Student: The target is UPF0102 protein SAMN02799630_01526 from Bacillales.

Target sequence: MNGRLAGRKQRGALGEAEAADYLRRQGLSIVHRNWRCRTGEIDLVAEEGGVLVFVEVRTRNLNEAFGTPQESVHARKQRKILETAQVYIHMNGRHASQIRFDVISIRIAPDGKLAQLDHIRNALG

Starting nanobody sequence: QLQLVESGGGLVQAGGSMRLSCAASRNSGILSIGWHRQAPGKQRELVAKIFLGIIYYADSVKGRFTISRDNTKNTVYLQMNSLKVEDTAVYYCAAQLLSGIDLYWGQGTQVTVSS

Predicted complex (target, then binder):
């Protein structure tokens, strides 16, 4: 039980670290990591040219079956993401900022190294 | 894409009231919609905004301005009460669509508050 949870948490942390490094190489600033409130969690909050970017990081093993990185965010999940972003904006005084929602999908090879990264800009629209 | 048309501006005495309207060309896909203003020689600033049904007001207008939305008419209103000379500005309707990062702007309407 603990090993299964630890494996998922460890894989998620590796994916988030890789996503953060990628975003920095693309010129974004990382503002917060693993930001939490009662309505949910935001994996990464970044800035790009004054735009506040909320990033969901999806991490899977290389041979894990999954849909495309753009595989849909259904209405309930979309609402939860938007509600959590709203709380972030309020608590951090960011009401004047333009907003964007991105997804980064990461595949990890068996040796723990990055095998693939896909960055989907404006993934909720 | 999205077009925004402001109306309702003009000249008003300090202490008076004025209502601005912003008609949007569609009602779907709007993440946020609200009002900015630009006074002479100043940068454009956010005045009031509706983000997913939650309302924000700049501190300088809290208690005097009220933003509201009529979804059946695709129209957002700014009721401005207890107007001050400092409220003199061009007022712009602005909206952001969920599908992108671009802000869509109206052409603006002048509000002039005389002492």
């Amino acid at each position: 039980m603990n090993g299964r949870l630890a494996g998922r948490k460890q894989r998620g942390a590796l994916g988030e670290a890789e996503a953060a490094d990628y975003l920095r190489r693309q010129g974004l600033s990382i503002v917060h990591r693993n930001w939490r409130c009662r309505t949910g969690e935001i994996d990464l909050v970044a800035e790009e040219g004054g735009v506040l970017v909320f990033v969901e990081v999806r991490t899977r093993n290389l041979n894990e079956a999954f849909g495309t990185p753009q595989e849909s965010v259904h209405a309930r999940k979309q609402r939860k993401i938007l509600e959590t972003a709203q709380v972030y904006i309020h608590m951090n005084g960011r009401h004047a900022s333009q907003i964007r929602f991105d997804v980064i999908s990461i595949r990890i090879a068996p040796d723990g190294k990055l095998a693939q990264l896909d960055h989907i800009r404006n993934a909720l629209g | 894409q999205l077009q925004l048309v402001e109306s309702g501006g003009g000249l008003v005495q300090a202490g008076g009231s004025m209502r601005l309207s912003c008609a949007a060309s569609r009602n779907s896909g709007i993440l946020s919609i609200g009002w900015h203003r630009q006074a002479p020689g100043k940068q454009r600033e956010l005045v009031a905004k509706i983000f997913l049904g939650i309302i924000y007001y700049a501190d300088s207008v809290k208690g005097r301005f009220t933003i509201s939305r009529d979804n059946t008419k695709n129209t957002v209103y700014l009721q401005m009460n207890s107007l001050k000379v400092e409220d003199t500005a061009v007022y712009y309707c602005a909206a952001q669509l969920l599908s992108g990062i671009d802000l869509y702007w109206g052409q603006g309407t002048q509000v002039t508050v005389s002492s």

Tutor: The structures and outcomes here all come from computed predictions, not from measurements.

Student: The first design is Leu98→Ile, in the binder's CDR3, where leucine rests against target Leu124 and Gly125. How does it compare with the start, our reference?

Tutor: Affinity is expected to stay about the same, so the reference stands. Isoleucine touches target Leu82 instead, and one contact may simply make up for the others.

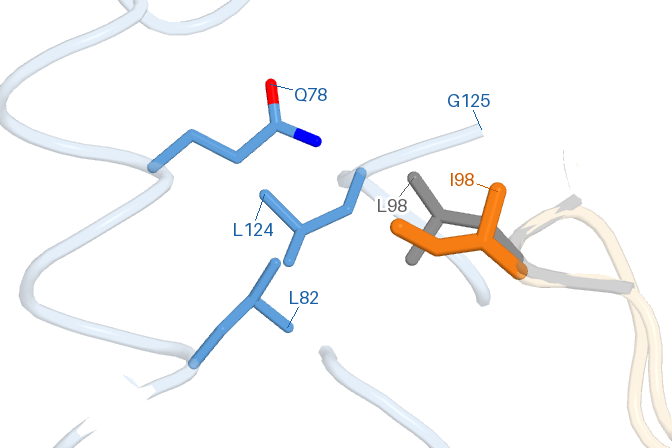
Binder Leu98→Ile is shown with the old side chain gray, the new one orange, and target Gln78, Leu82, Leu124 and Gly125 blue. Here and below, any dashes link polar atoms that lie close in one sampled model; the discussion ignores those that don't recur across predictions.

Student: In CDR2, binder Tyr56 lies against target His95. What does Tyr56→Ile do?

Tutor: It is expected to reduce affinity, and tyrosine stays. The binder can no longer be placed reliably on the target. A branched aliphatic group may be a poor substitute for a flat ring beside histidine.

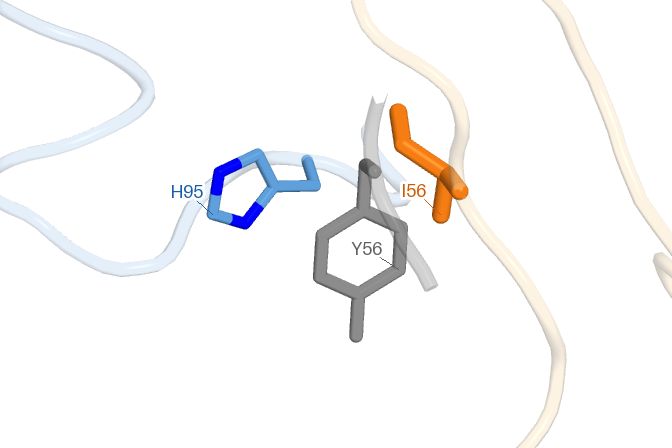
Binder Tyr56→Ile is shown beside target His95.

Student: And Tyr56→Arg, at that same contact with target His95?

Tutor: This too is expected to reduce affinity, so it is dropped. The binding geometry is uncertain, but a flexible, charged chain plausibly fails to supply the firm surface that tyrosine offers.

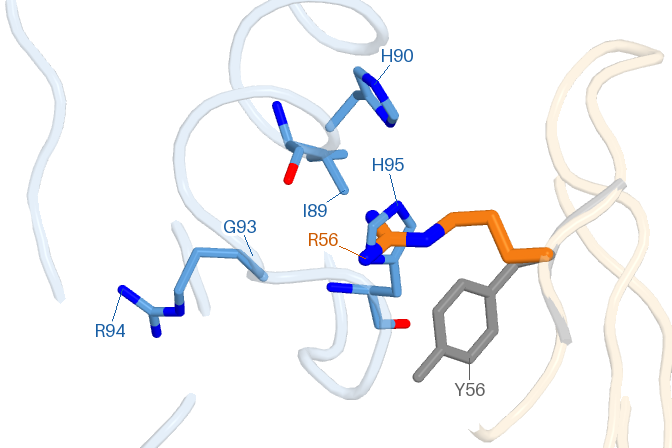
Binder Tyr56→Arg is overlaid on the reference pose, with target Ile89, His90, Gly93, Arg94 and His95.

Student: Binder Lys49, also in CDR2, hydrogen-bonds to the backbone of target His95. What about Lys49→Met?

Tutor: Predicted affinity is essentially unchanged, and lysine remains. Methionine gives up the hydrogen bond but leans against target His95, which suggests that packing by a long side chain can serve about as well.

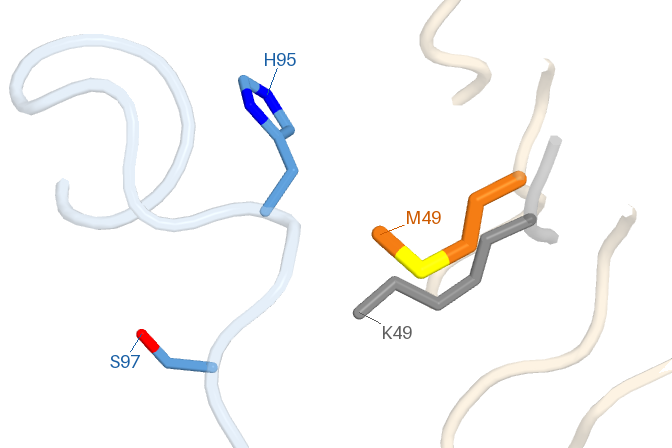
Binder Lys49→Met is shown with target His95 and Ser97.

Student: Leu31→Tyr changes a binder CDR1 residue that touches target Ile99. How does it fare?

Tutor: The substitution is expected to reduce affinity and is not kept. No dependable arrangement of the complex emerges. Tyrosine may be too bulky or too polar for a spot where two aliphatic side chains meet.

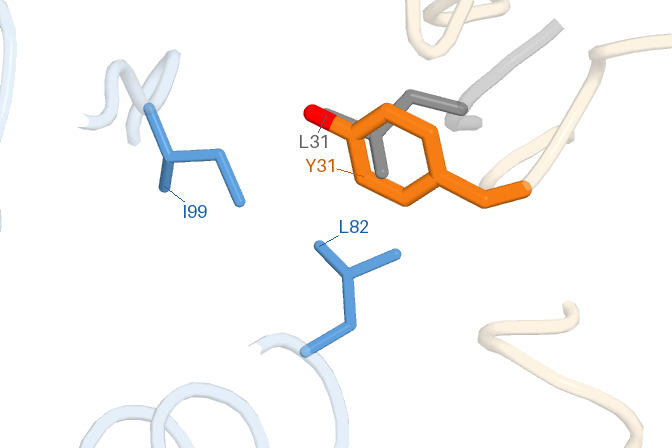
Binder Leu31→Tyr is shown with target Leu82 and Ile99.

Student: Back at the binder ring that meets target His95, what happens with Tyr56→Leu?

Tutor: Leucine is expected to reduce affinity, leaving the reference as it is. The binder's placement is again unresolved. Since leucine and isoleucine both fall short, hydrophobicity alone seems insufficient here.

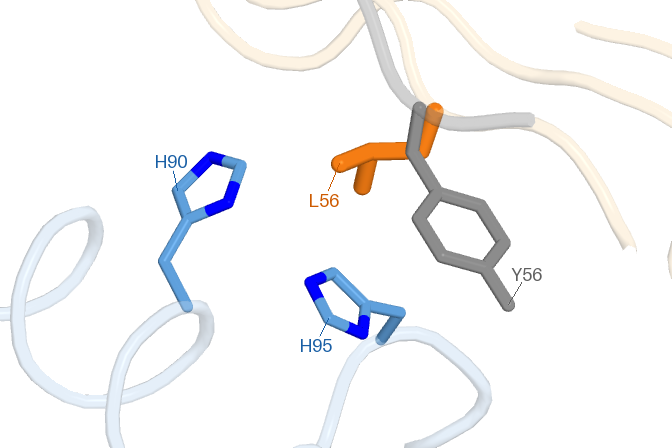
Binder Tyr56→Leu is shown with target His90 and His95.

Student: In CDR3, binder Ile101 contacts target Val51 and Arg100, and its backbone hydrogen-bonds to target Gln98. What does Ile101→Pro bring?

Tutor: It is expected to enhance affinity, and this design becomes the reference. Proline keeps the Val51 contact and the backbone bond to Gln98, while the Arg100 contact drops away. The contacts alone do not explain the gain. Proline restricts the backbone, so it may hold the loop in a shape suited to binding.

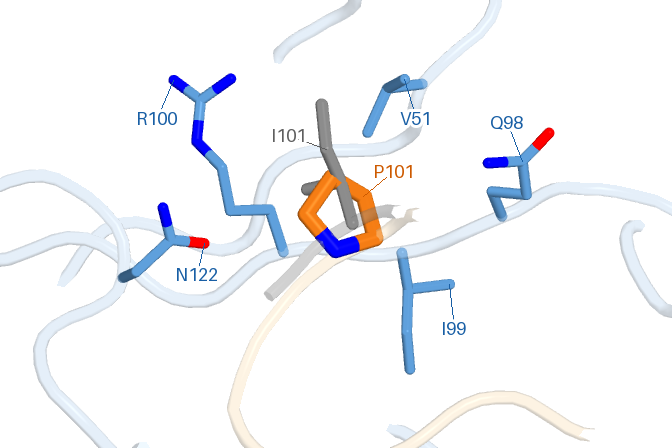
Binder Ile101→Pro is shown with target Val51, Gln98, Ile99, Arg100 and Asn122.

Student: Binder Gln96, in the same loop, hydrogen-bonds to the backbone of target Ile99. What follows from Gln96→Ile?

Tutor: It is expected to reduce affinity sharply, so glutamine stays. The modelled complex has no trustworthy geometry. Target Ile99 lies in a strand, and an isoleucine side chain cannot hydrogen-bond to its backbone, which probably leaves a polar group without a partner.

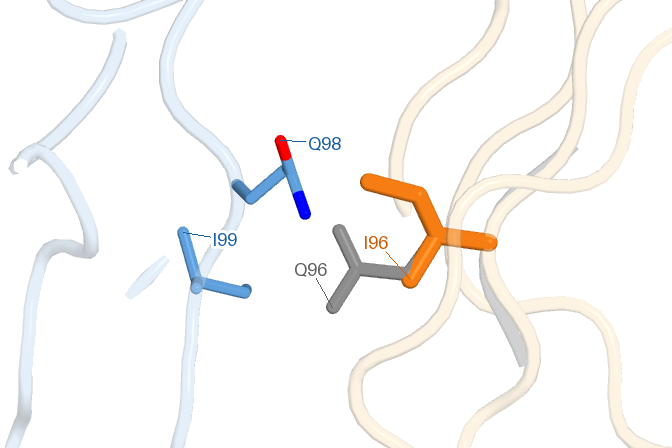
Binder Gln96→Ile is overlaid on the reference pose, with target Gln98 and Ile99.

Student: Tyr56→Phe removes the hydroxyl from the binder residue lying against target His95. What is the result?

Tutor: Expected affinity holds about level, and the reference keeps tyrosine. Phenylalanine preserves the His95 contact. Set beside isoleucine, arginine and leucine, this suggests that the aromatic ring matters and the hydroxyl is dispensable.

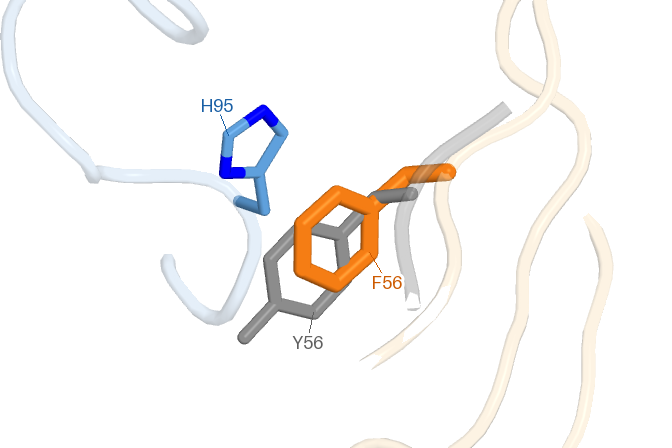
Binder Tyr56→Phe is shown beside target His95.

Student: Binder Gly100 in CDR3 only grazes target Asn122. How about Gly100→Lys?

Tutor: That is expected to reduce affinity, so glycine is retained. Lysine makes just as faint a contact with Asn122, although binder Pro101 now touches target Arg100. Nothing in those contacts accounts for the loss. Perhaps the loop needs a backbone shape that glycine adopts more easily.

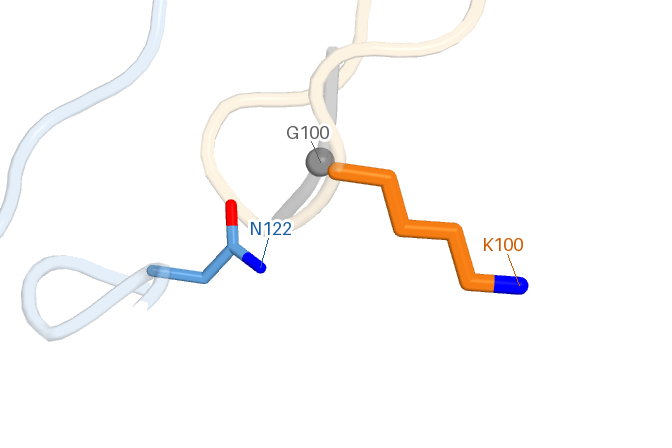
Binder Gly100→Lys is shown beside target Asn122.

Student: Binder Gly53, in CDR2, has no consistent contact with the target. What does Gly53→Thr do?

Tutor: Threonine is expected to enhance affinity, and it joins Pro101 in the reference. It hydrogen-bonds to target Gln86 through both its backbone and its side chain. That glutamine sits on a helix, with an amide that can donate and accept hydrogen bonds, so the new pairing probably anchors CDR2 there.

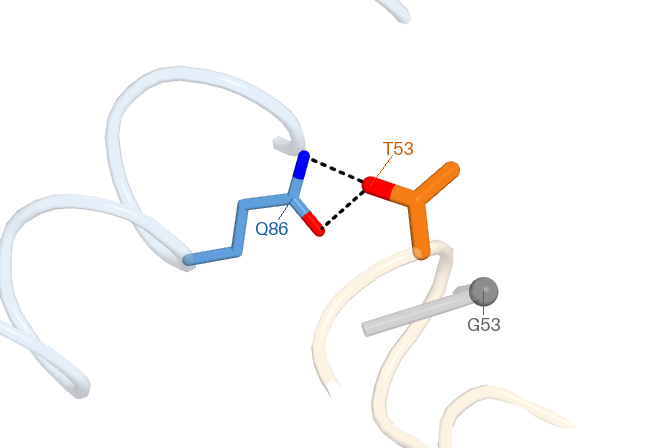
Binder Gly53→Thr is shown beside target Gln86.

Student: In this reference, binder Gln96 lies against target Gln98 and Ile99 and still bonds to the Ile99 backbone. What about Gln96→Thr?

Tutor: The change is expected to reduce affinity and is set aside. Threonine makes no lasting contact with the target, though binder Leu98 picks up target Leu82. Threonine is polar, but it is probably too short to reach the strand.

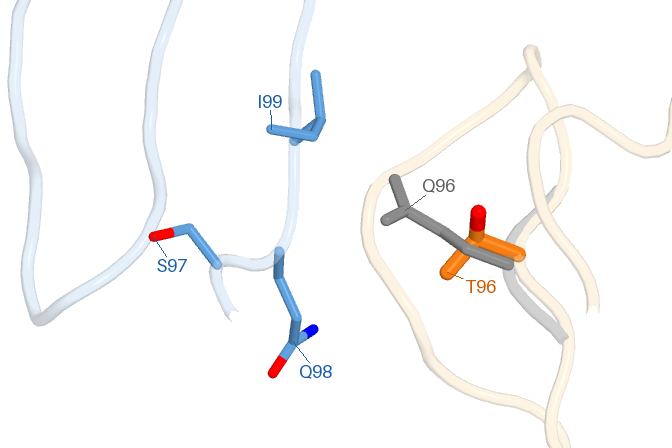
Binder Gln96→Thr is shown with target Ser97, Gln98 and Ile99.

Student: And Gln96→Phe, replacing the same glutamine alongside target Gln98 and Ile99?

Tutor: Phenylalanine is expected to reduce affinity greatly, so the reference is unchanged. The prediction settles on no reliable binding mode. Like isoleucine, this side chain cannot supply the hydrogen bond, and its ring may also crowd the site.

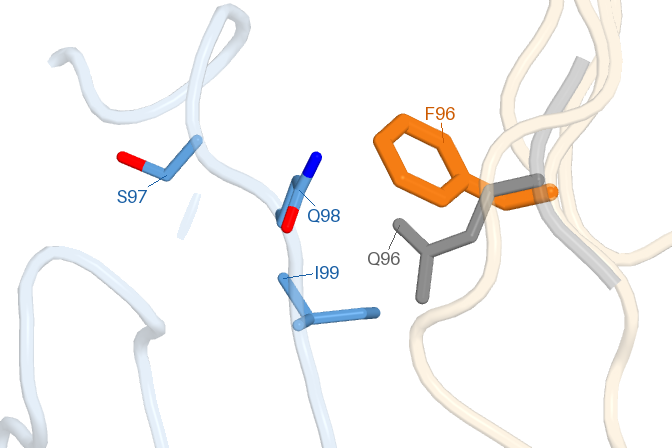
Binder Gln96→Phe is shown with target Ser97, Gln98 and Ile99.

Student: Binder Ile54 in CDR2 touches target Gln86 and His90. How does Ile54→Leu compare?

Tutor: It is expected to enhance affinity, and the reference now carries Leu54 with Thr53 and Pro101. Leucine keeps those contacts, reaches target Ile89 and His95, and adds a backbone hydrogen bond to Gln86. Moving the side chain's branch farther from the backbone may let the loop settle closer to the helix.

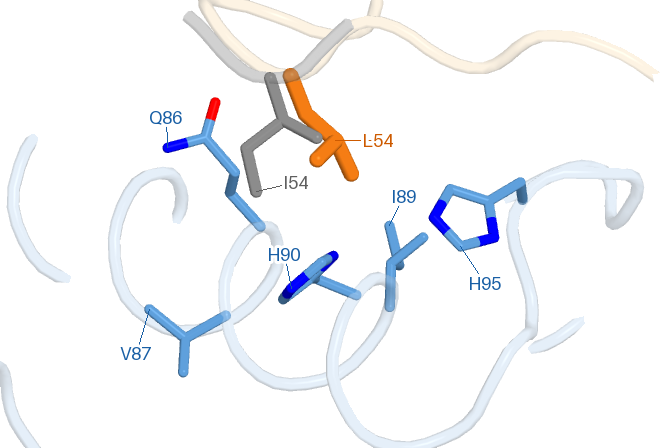
Binder Ile54→Leu is shown with target Gln86, Val87, Ile89, His90 and His95.

Student: Leu54→Asp puts a charge where that binder leucine meets target Gln86, Ile89, His90 and His95. What happens?

Tutor: Little change in affinity is expected, so leucine stays. Aspartate retains the backbone bond and packing with target Gln86, loses Ile89 and His90, and hydrogen-bonds to His95. Elsewhere, binder framework residue Leu46 gains contact with target His95, while binder Gln96 loses its contact with target Gln98. A polar bond seems able to offset the lost packing. Leucine and aspartate also both lack isoleucine's branch next to the backbone, which may be what counts.

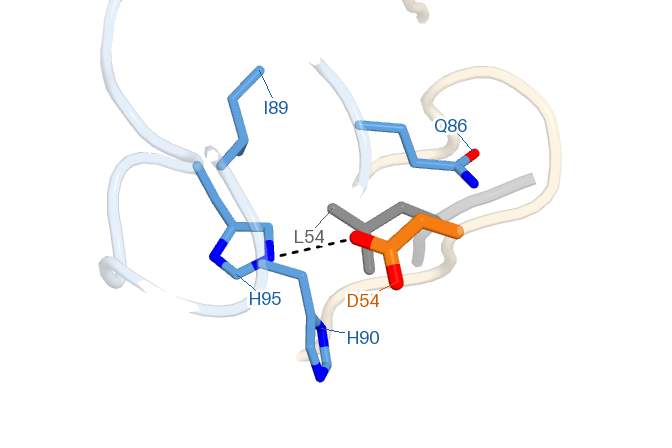
Binder Leu54→Asp is shown with target Gln86, Ile89, His90 and His95.

Student: Binder Ser99 in CDR3 sits against target Gly125. What is the effect of Ser99→Ile?

Tutor: It is expected to reduce affinity by a large margin, and serine is kept. Isoleucine still touches Gly125, while over in CDR2 binder Leu54 loses target Ile89. Those changes hardly explain so large a drop. A bulkier, nonpolar residue might disturb the loop or tilt the binder.

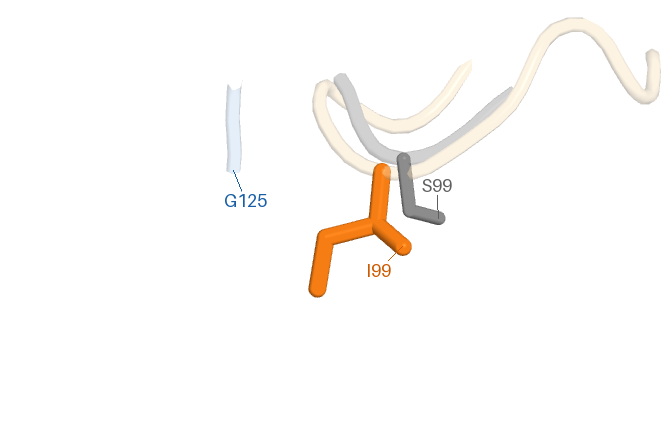
Binder Ser99→Ile is shown beside target Gly125.

Student: Binder Leu98 now contacts target Phe101 and Leu124. What does Leu98→Lys do?

Tutor: Predicted affinity is about equal, and the reference stands. Lysine trades those hydrophobic contacts for a hydrogen bond to target Gln78. As with isoleucine earlier, this position appears able to find another partner at little net cost.

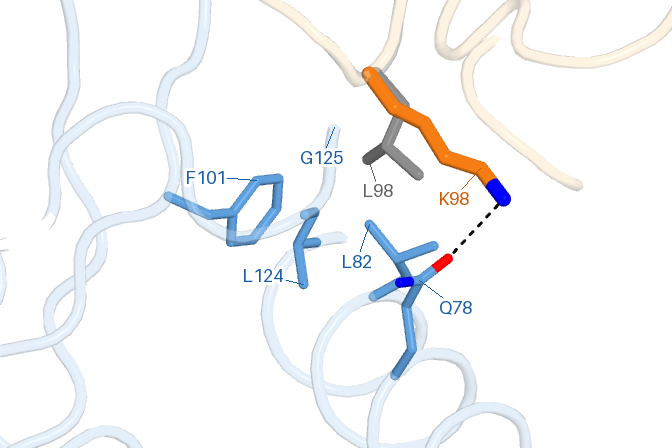
Binder Leu98→Lys is shown with target Gln78, Leu82, Phe101, Leu124 and Gly125.

Student: Gln96→Asn shortens the binder side chain that lies along target Gln98 and Ile99 and bonds to the Ile99 backbone. How does it fare?

Tutor: Asparagine is expected to reduce affinity, so glutamine remains. The hydrogen bond survives, but the packing against both target residues disappears. The amide alone is apparently not enough, and glutamine's extra methylene may let it bond at a more comfortable distance.

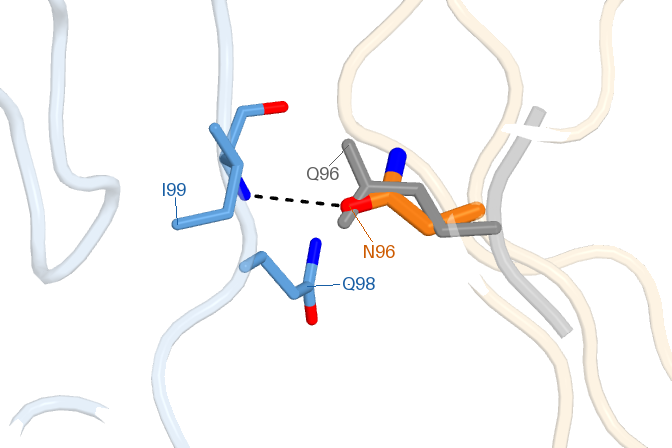
Binder Gln96→Asn is shown with target Gln98 and Ile99.

Student: Which design ranks highest overall?

Tutor: The one carrying Gly53→Thr + Ile54→Leu + Ile101→Pro. Together, these substitutions are expected to enhance affinity greatly over the start, though the predicted interface is only moderately confident.

Final sequence: QLQLVESGGGLVQAGGSMRLSCAASRNSGILSIGWHRQAPGKQRELVAKIFLTLIYYADSVKGRFTISRDNTKNTVYLQMNSLKVEDTAVYYCAAQLLSGPDLYWGQGTQVTVSS

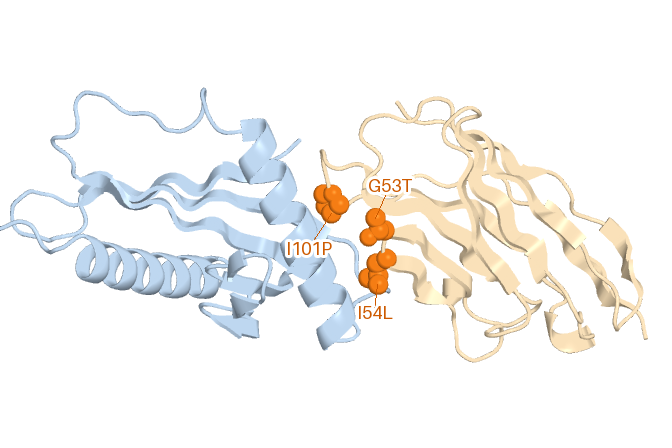
The whole final complex is shown with the target pale blue, the binder pale orange, and the side chains that differ from the start as orange spheres.

Student: So what does this target want from a binder?

Tutor: The predictions favor a CDR2 that fits against the target helix around Gln86 and the nearby loop at His95. On the binder, that means threonine at 53 for hydrogen bonding, leucine or aspartate at 54 to engage both of those target residues, and an aromatic ring at 56. Binder Phe51 and Leu52 also rest on the helix, although no substitution tests them.

Along the target strand, the predictions favor binder Gln96, with both the length and the amide to meet the backbone of target Ile99, and binder Leu31 against that same residue. In the rest of CDR3, they favor serine at 99, glycine at 100 and proline at 101. Binder positions 49 and 98 are more forgiving: lysine or methionine serves at 49, and leucine, isoleucine or lysine at 98.

The binder changes to avoid are aliphatic residues or arginine at 56, tyrosine at 31, lysine at 100 and shorter polar residues at 96. The largest predicted losses in affinity come from hydrophobic residues at 96 and isoleucine at 99.